User: The target is the glycosyl hydrolase family 31 C-terminal domain-containing protein from Zoarces viviparus.

Target sequence: MKMFLFEIALWFDSLERKCEVLDTGDPIIRPLWWIANDDEAAYKIDSQFLIGDDLMVAPVLEPGKQERDIYLPAGRWRSYKGEHFDKGPMYLTDYPVDLDEIAFFTWVH

Starting antibody Fv, numbered sequentially along each chain: VH: EVQLQQSGPELEKPGASVKISCKASGYTFTNSPMNWVKQSNGKSLEWIGNIRFKSGKTSYNQKFKGRATLTVDKSSSTAYMQLKSLTSEDSAVYYCAREAEYTTIMAYWGQGTTLTVSS VL: DIQMTQSPASLSASVGETVTITCRASKNVGLLLAWYQQKQGKSPQLLVYNAYYLAEGVPSRFSGSGSGTQFSLKINSLQPEDFGSYYCQHSTIYTSTFGGGTKLEIK

The two are predicted to dock like this:
């Protein structure tokens, strides 16, 4: 089951996110390379994106799939499951995502 | 402790095929790919390809595409590399190497399998 | 595709010396570079990943550095167990490339 970007934004909608857009003029939804502009791997990825500065979303786009490959740029990341990925950059191969979930990761820097 | 146990040495003639096995034990993650690496003359390391245990999806070095076939038996935690149309250039030590969970780094290596191809 | 050029190909050094091995990528690989140590007759073992991080159990006399296209492995105060071969590697989930290797010998 697919979620629309609009629904994702509502799920993570907060006063801070809306205020950030109004203050800076930066888009709410950004390409992955926004936080990793000197990272050629991040530049090539169009199936992962940012909401704000630090929330990265990696939706499963193929119907019925329960996994996907995920690239985490340099830095430390926390998954929506509470997992710690503290030594980026790294690839998460066949990362499991249940049919009723959207994978997302918080960049901790 | 993670261990990778490879099948024993192989002696083959040119034009033959060989199938090398790599049995994994001592770990709980099943998503990590198995890589295969050729070492020629005790020095040069060449990546042959990898295979994902869950999906069976493969990626190959172009140099070996069409000659190497990677497979897995998920129920026995065993990976296989078949190399066909052997030549003397295929004489080498072959390693299986498994990535640490959710990485592309080859954290666990088999003991190696020596292949000798001679007429 | 990405090529990894490693230098020097061989190196002689004495116990207690400090040595540096370098690796050059043909394209920007960010921090996606690992170093492996292979002692004679043994399988390669992971030494450094993501250019900087030591694998578990690796002594602090090893250090990695670099980013983009230029990388180095430094070994301070060489010990007898450090002699062997060293390889750099760049990898993604789709491809992997090793450097040509550096043989480190006792002088």
């Amino acid at each position: 089951m697919k979620m629309f970007l609009f629904e994702i934004a509502l799920w993570f909608d907060s006063l801070e996110r809306k205020c950030e857009v109004l203050d800076t003029g930066d888009p709410i939804i950004r390409p992955l390379w926004w936080i990793a502009n000197d990272d050629e791997a991040a530049y090539k990825i169009d199936s992962q994106f940012l909401i704000g500065d630090d929330l990265m979303v990696a939706p499963v786009l193929e119907p019925g799939k329960q996994e996907r490959d995920i690239y985490l740029p340099a830095g430390r990341w926390r998954s929506y499951k509470g997992e710690h990925f503290d030594k980026g950059p790294m690839y998460l191969t066949d990362y499991p995502v249940d049919l009723d979930e959207i994978a997302f990761f918080t960049w901790v820097h | 402790e993670v261990q990778l146990q490879q099948s024993g040495p192989e002696l083959e003639k040119p034009g033959a095929s060989v199938k090398i096995s790599c049995k994994a034990s001592g770990y709980t993650f099943t998503n990590s790919p198995m890589n295969w690496v050729k070492q020629s003359n005790g020095k040069s390391l060449e990546w042959i390809g990898n295979i994902r245990f869950k999906s069976g999806k493969t990626s190959y070095n172009q140099k070996f595409k069409g000659r190497a076939t990677l497979t897995v038996d998920k129920s026995s935690s065993t990976a296989y590399m078949q190399l066909k149309s052997l030549t003397s250039e295929d004489s080498a030590v072959y390693y299986c190497a498994r990535e640490a969970e959710y990485t592309t780094i080859m954290a666990y290596w088999g003991q190696g399998t020596t292949l000798t191809v001679s007429s | 595709d990405i090529q990894m050029t490693q230098s020097p190909a061989s190196l002689s050094a004495s116990v207690g010396e400090t040595v540096t091995i370098t690796c050059r990528a043909s394209k920007n690989v960010g921090l996606l570079l690992a170093w492996y140590q292979q002692k004679q007759g043994k399988s390669p073992q992971l030494l450094v990943y993501n250019a900087y991080y030591l694998a578990e159990g690796v002594p602090s006399r090893f250090s990695g550095s670099g980013s983009g296209t230029q990388f180095s492995l430094k070994i301070n105060s060489l010990q007898p167990e450090d002699f062997g071969s060293y390889y750099c590697q760049h990898s993604t989930i789709y491809t992997s490339t090793f450097g040509g290797g550096t043989k480190l010998e006792i002088k």

Reply: All structures and outcomes here are computed predictions, with no experimental check.

User: Would H:P33T+L:L32V be expected to raise or lower binding?

Reply: Lower it, most likely. Heavy-chain H:P33 rests against the target's T93, and light-chain L:L32 against its P89 and Y91 (target residues carry no prefix). The mutant cannot be placed reliably. Valine may be too short to reach those rings, but either swap could be responsible.

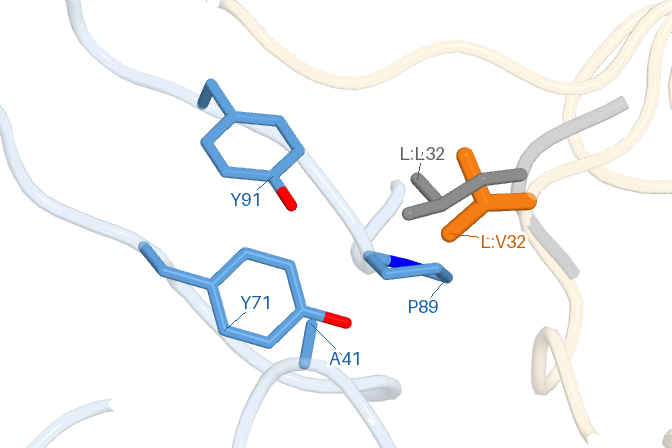
L:L32V near A41, Y71, P89 and Y91, with the old side chain gray, the new one orange and target residues blue. Dashes in these pictures mark polar contacts in a single prediction; the discussion ignores those that don't recur across predictions.

User: Is it true that L:L32R+L:N50D would leave predicted binding unaffected?

Reply: No, predicted binding drops sharply. L:N50 hydrogen-bonds to the backbone of K87 and P89, and the mutant has no dependable pose. Aspartate cannot donate a hydrogen bond as asparagine does, while arginine brings charge to leucine's nonpolar contact. Both are plausible costs.

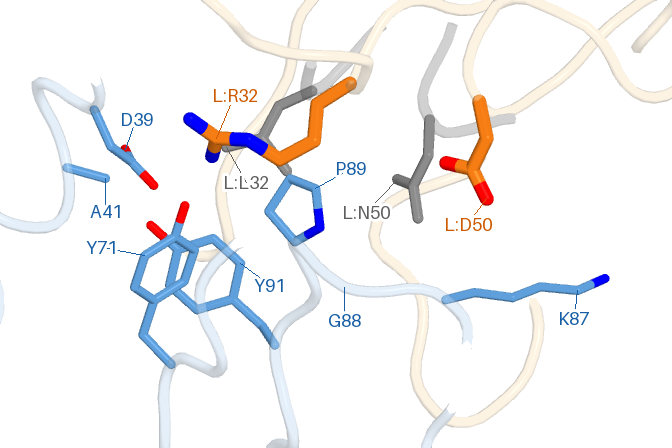
L:L32R+L:N50D with K87, G88, P89 and Y91.

User: If I drop L:T92K from the panel, do I miss a better binder?

Reply: No, predicted binding declines. L:T92 lies against Y91, and with lysine the binding position becomes uncertain. A long, charged side chain probably fits poorly beside that ring.

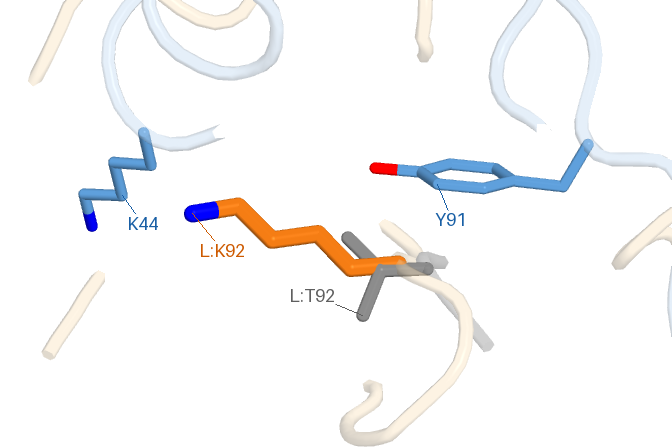
L:T92K near K44 and Y91.

User: Tag H:Y102M+L:L32Q as better, worse or a tie.

Reply: Worse, as modelled. H:Y102 covers a largely hydrophobic patch of F85, L92, Y95 and P96. Methionine gives up the flat ring, and glutamine makes L:32 polar. No reliable pose emerges to separate their effects.

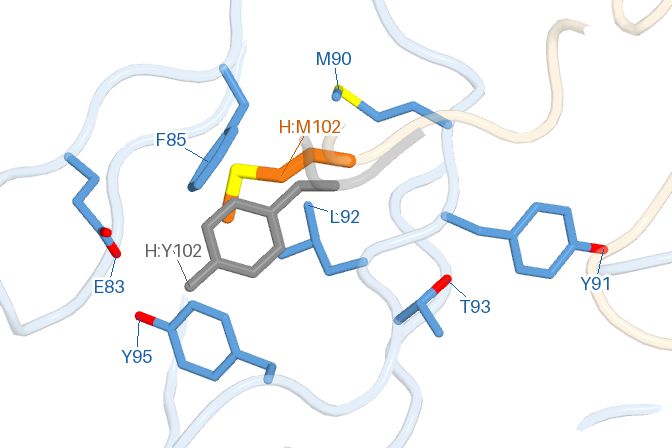
H:Y102M among F85, M90, L92 and Y95.

User: Would L:I93Y be a step backward?

Reply: Yes, predicted binding worsens. L:I93 sits against D69 and Y91, whereas the tyrosine mutant finds no convincing placement. The site may prefer a compact aliphatic side chain.

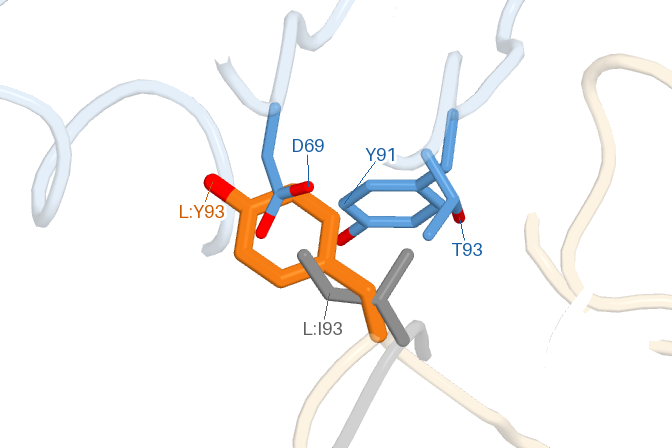
L:I93Y beside D69, Y91 and T93.

User: Is H:T103H predicted to raise or lower binding?

Reply: Raise it greatly, the predictions say. Threonine's contact is a backbone hydrogen bond with Y91. Histidine instead leans on K87 and M90, while neighboring H:Y102 takes over that bond and gains M90. L:I2 also reaches E40, although H:P33 loses T93, H:Y102 loses Y95 and L:Y49 no longer packs against K87. The loop seems to settle better along the target's strand. This mutant becomes the current lead.

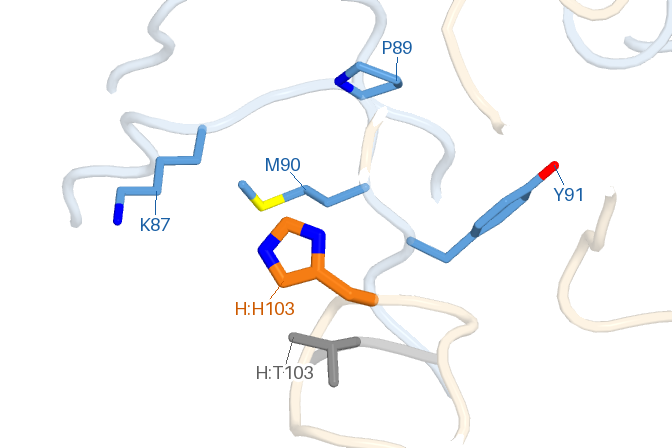
H:T103H with K87, P89, M90 and Y91.

User: Would L:T92D+L:I93L leave modelled binding unchanged?

Reply: No, it is expected to fall. Both positions still touch Y91, but L:93 loses T93, and L:I2 and L:K27 let go of E40, which L:N28 picks up. An extra negative charge may be unwelcome near this acidic surface, though the pair cannot establish that.

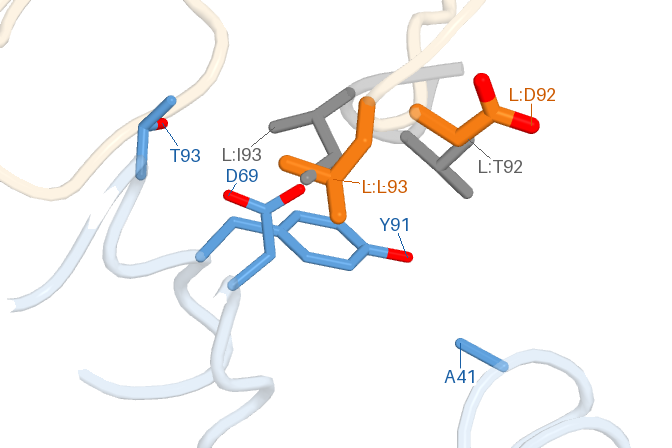
L:T92D+L:I93L near A41, D69, Y91 and T93.

User: Would skipping H:F53P+H:H103S mean missing a better binder?

Reply: No, it is predicted to bind far worse, and its pose is unresolved. Serine is probably too small to replace histidine against K87 and M90. H:F53 has no steady contact, but proline could distort its loop.

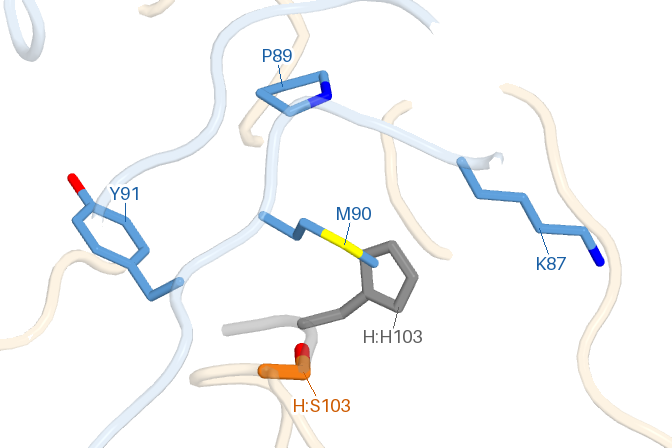
H:H103S near K87, M90 and Y91.

User: Better, worse or a tie for H:R52H+L:K27S?

Reply: Far worse, by prediction. H:R52 forms salt bridges with D69 and D94. Histidine, shorter and mostly neutral, only grazes T93 and D94. Serine also gives up L:K27's contact with E40. The lost charge pairing is a likely cause.

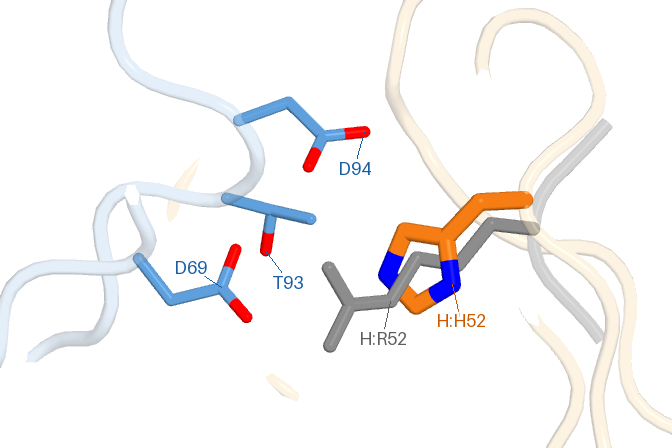
H:R52H with D69, T93 and D94.

User: Is H:S55N+L:I93L a step backward?

Reply: No, a predicted step forward. Serine merely brushes D94, whereas asparagine hydrogen-bonds to it. Leucine keeps isoleucine's contacts with D69, Y91 and T93, and L:Y94 now settles against D69. Both swaps carry into the current lead.

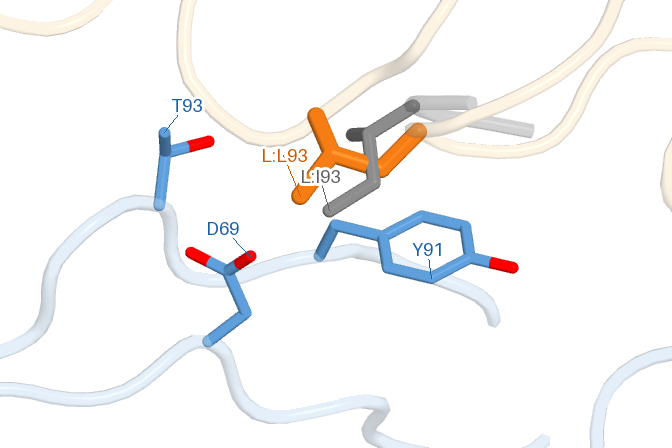
L:I93L against D69, Y91 and T93.

User: Would the reversal H:N55S be expected to raise or lower binding?

Reply: Neither; predicted binding stays about the same. The hydrogen bond to D94 disappears at little apparent cost, so L:I93L probably supplies the preceding gain. That also casts suspicion on L:T92D in the earlier pair. The current lead keeps H:N55.

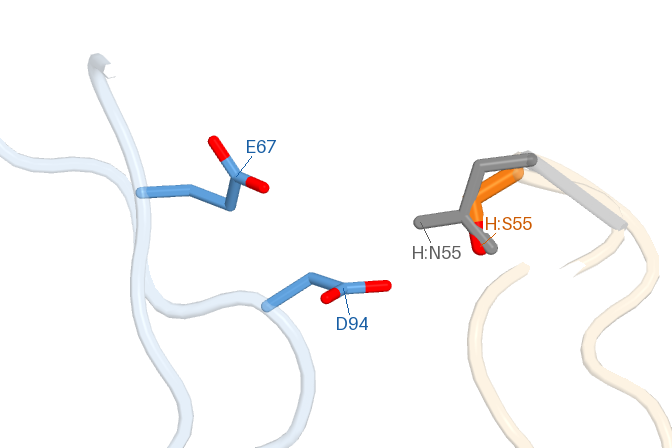
H:N55S near E67 and D94.

User: Is it true that H:R52Q+L:K27Y makes no difference?

Reply: No, computed binding falls steeply. Glutamine hydrogen-bonds to D69 and touches T93, but cannot form arginine's salt bridges. Tyrosine makes firmer contact with E40 than lysine does, while L:I2 loses it. Both mutants lacking H:R52 fare badly, suggesting its charge matters, though both also change L:K27.

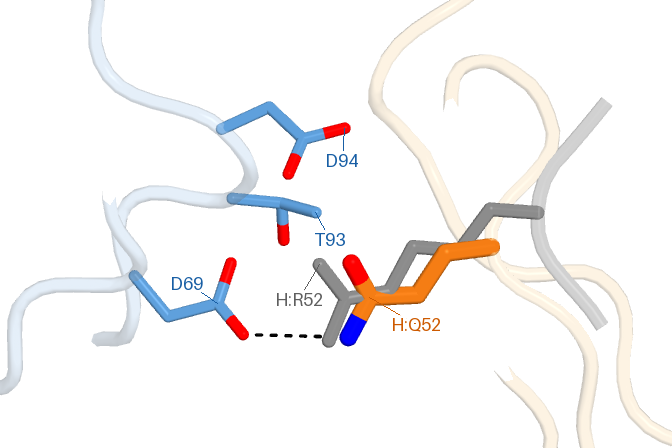
H:R52Q with D69, T93 and D94.

User: Would leaving out H:K54N+L:N50W cost me a better binder?

Reply: No, predicted binding is much weaker, with no trustworthy pose. H:K54 only skims D94, so suspicion falls more on tryptophan, whose bulk could disrupt L:N50's close backbone bonds with K87 and P89.

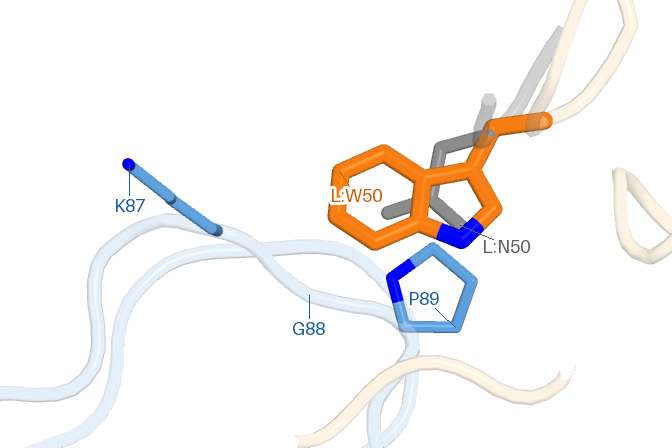
L:N50W beside K87, G88 and P89.

User: How would you tag H:Y102I+L:N28Y: better, worse or a tie?

Reply: Worse, in the prediction. Isoleucine retains M90 and the backbone bond with Y91, but loses F85 and L92, which suggests the patch needs a broader side chain. At L:28, tyrosine shifts contact from D39 to D38 and keeps the backbone bond with E40. Its own effect is unclear.

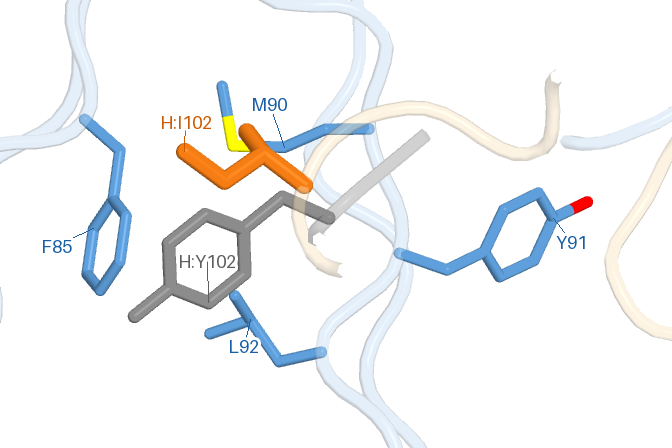
H:Y102I with F85, M90, Y91 and L92.

User: Would H:H103F+L:L32F set the binder back?

Reply: Yes, far back, as modelled, and its placement is uncertain. Phenylalanine lacks histidine's polar nitrogens beside K87 and M90, and may crowd the space where L:L32 now meets Y71 and P89. Either could explain the loss.

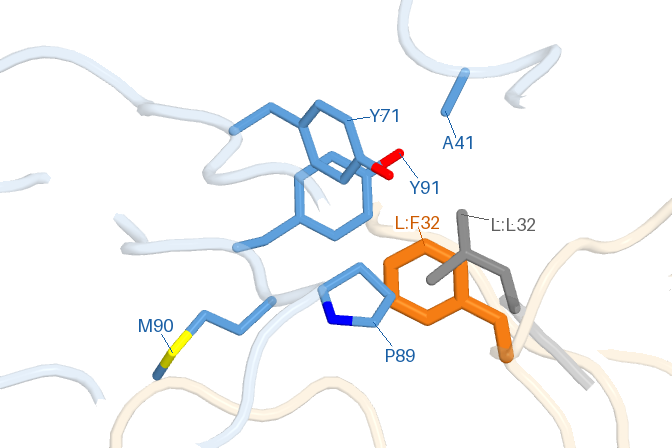
L:L32F near Y71, P89, M90 and Y91.

User: Is L:L93R+L:Y94Q expected to raise or lower binding?

Reply: Lower it substantially, most likely. Arginine adds hydrogen bonds to T93 and the backbone of Y91, but gives up leucine's contact with D69. Glutamine loses both tyrosine's hydrogen bond and its packing with D69. The new bonds apparently cannot compensate.

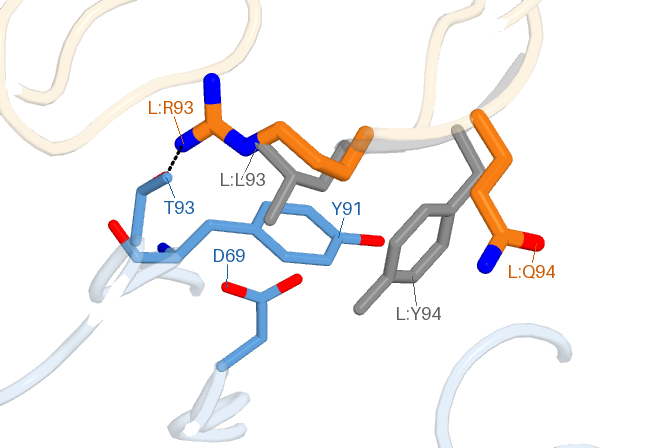
L:L93R+L:Y94Q with D69, Y91 and T93.

User: Would L:L93Y leave computed binding unaffected?

Reply: No, a large drop is predicted. Tyrosine still touches D69 and Y91 but loses T93. L:L32 gains Y91, yet L:Y94's packing on D69 goes, as do H:Y102's on M90 and L:N28's on D39. Tyrosine now fares poorly against both isoleucine and leucine, probably because its bulk displaces neighbors.

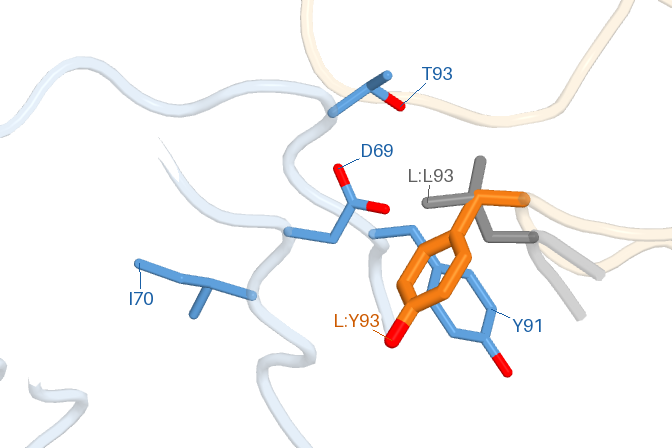
L:L93Y near D69, I70, Y91 and T93.

User: If I omit H:I105V+L:N28H, do I miss a better binder?

Reply: Yes, keep it; it is predicted to bind better. Histidine trades D39 for D38 and preserves the backbone bond with E40. H:105 has no steady target contact before or after. Since tyrosine at L:28 makes the same shift, these contacts do not clearly explain the gain, and neither swap can take sole credit. Both carry forward.

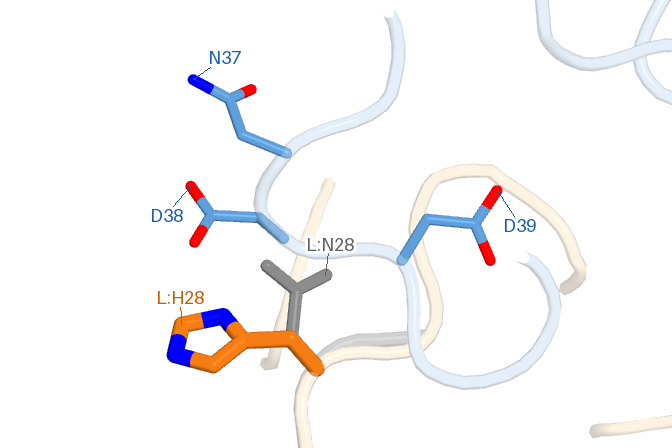
L:N28H beside N37, D38 and D39.

User: Which design is best overall, and what does this target want?

Reply: That last mutant, H:S55N+H:T103H+H:I105V+L:N28H+L:I93L relative to the start. It is predicted to bind far better than the starting antibody, with a confidently modelled interface.

Final sequence: VH: EVQLQQSGPELEKPGASVKISCKASGYTFTNSPMNWVKQSNGKSLEWIGNIRFKNGKTSYNQKFKGRATLTVDKSSSTAYMQLKSLTSEDSAVYYCAREAEYHTVMAYWGQGTTLTVSS VL: DIQMTQSPASLSASVGETVTITCRASKHVGLLLAWYQQKQGKSPQLLVYNAYYLAEGVPSRFSGSGSGTQFSLKINSLQPEDFGSYYCQHSTLYTSTFGGGTKLEIK

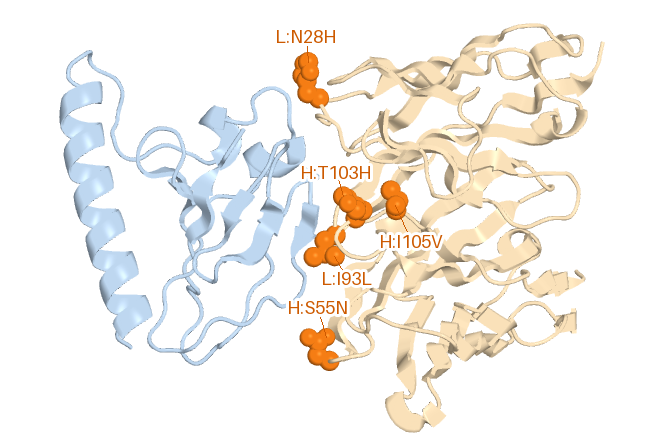
The final complex, with the target pale blue, the binder pale orange and side chains that differ from the start as orange spheres.

The predictions favor close coverage of the target from F85 to D94. That means a broad aromatic at H:102 over F85, M90 and L92, with a backbone bond to Y91, and histidine at H:103 against M90, the clearest single gain. Around Y91 they favor threonine at L:92 and leucine at L:93. Near P89 they support keeping L:L32 and the small hydrogen-bond donor L:N50, though those are only changed in pairs.

Acidic D69 and D94 appear to want arginine at H:52, with L:Y94 also engaging D69, while H:N55's hydrogen bond seems optional. At the other edge, L:H28 and L:G30 bond to the backbone of E40 and D38, and L:D1 pairs with K44.

The predictions argue against charge at L:92, tyrosine at L:93 and, less directly, removing H:R52's charge, shrinking H:Y102 or adding bulk beside P89.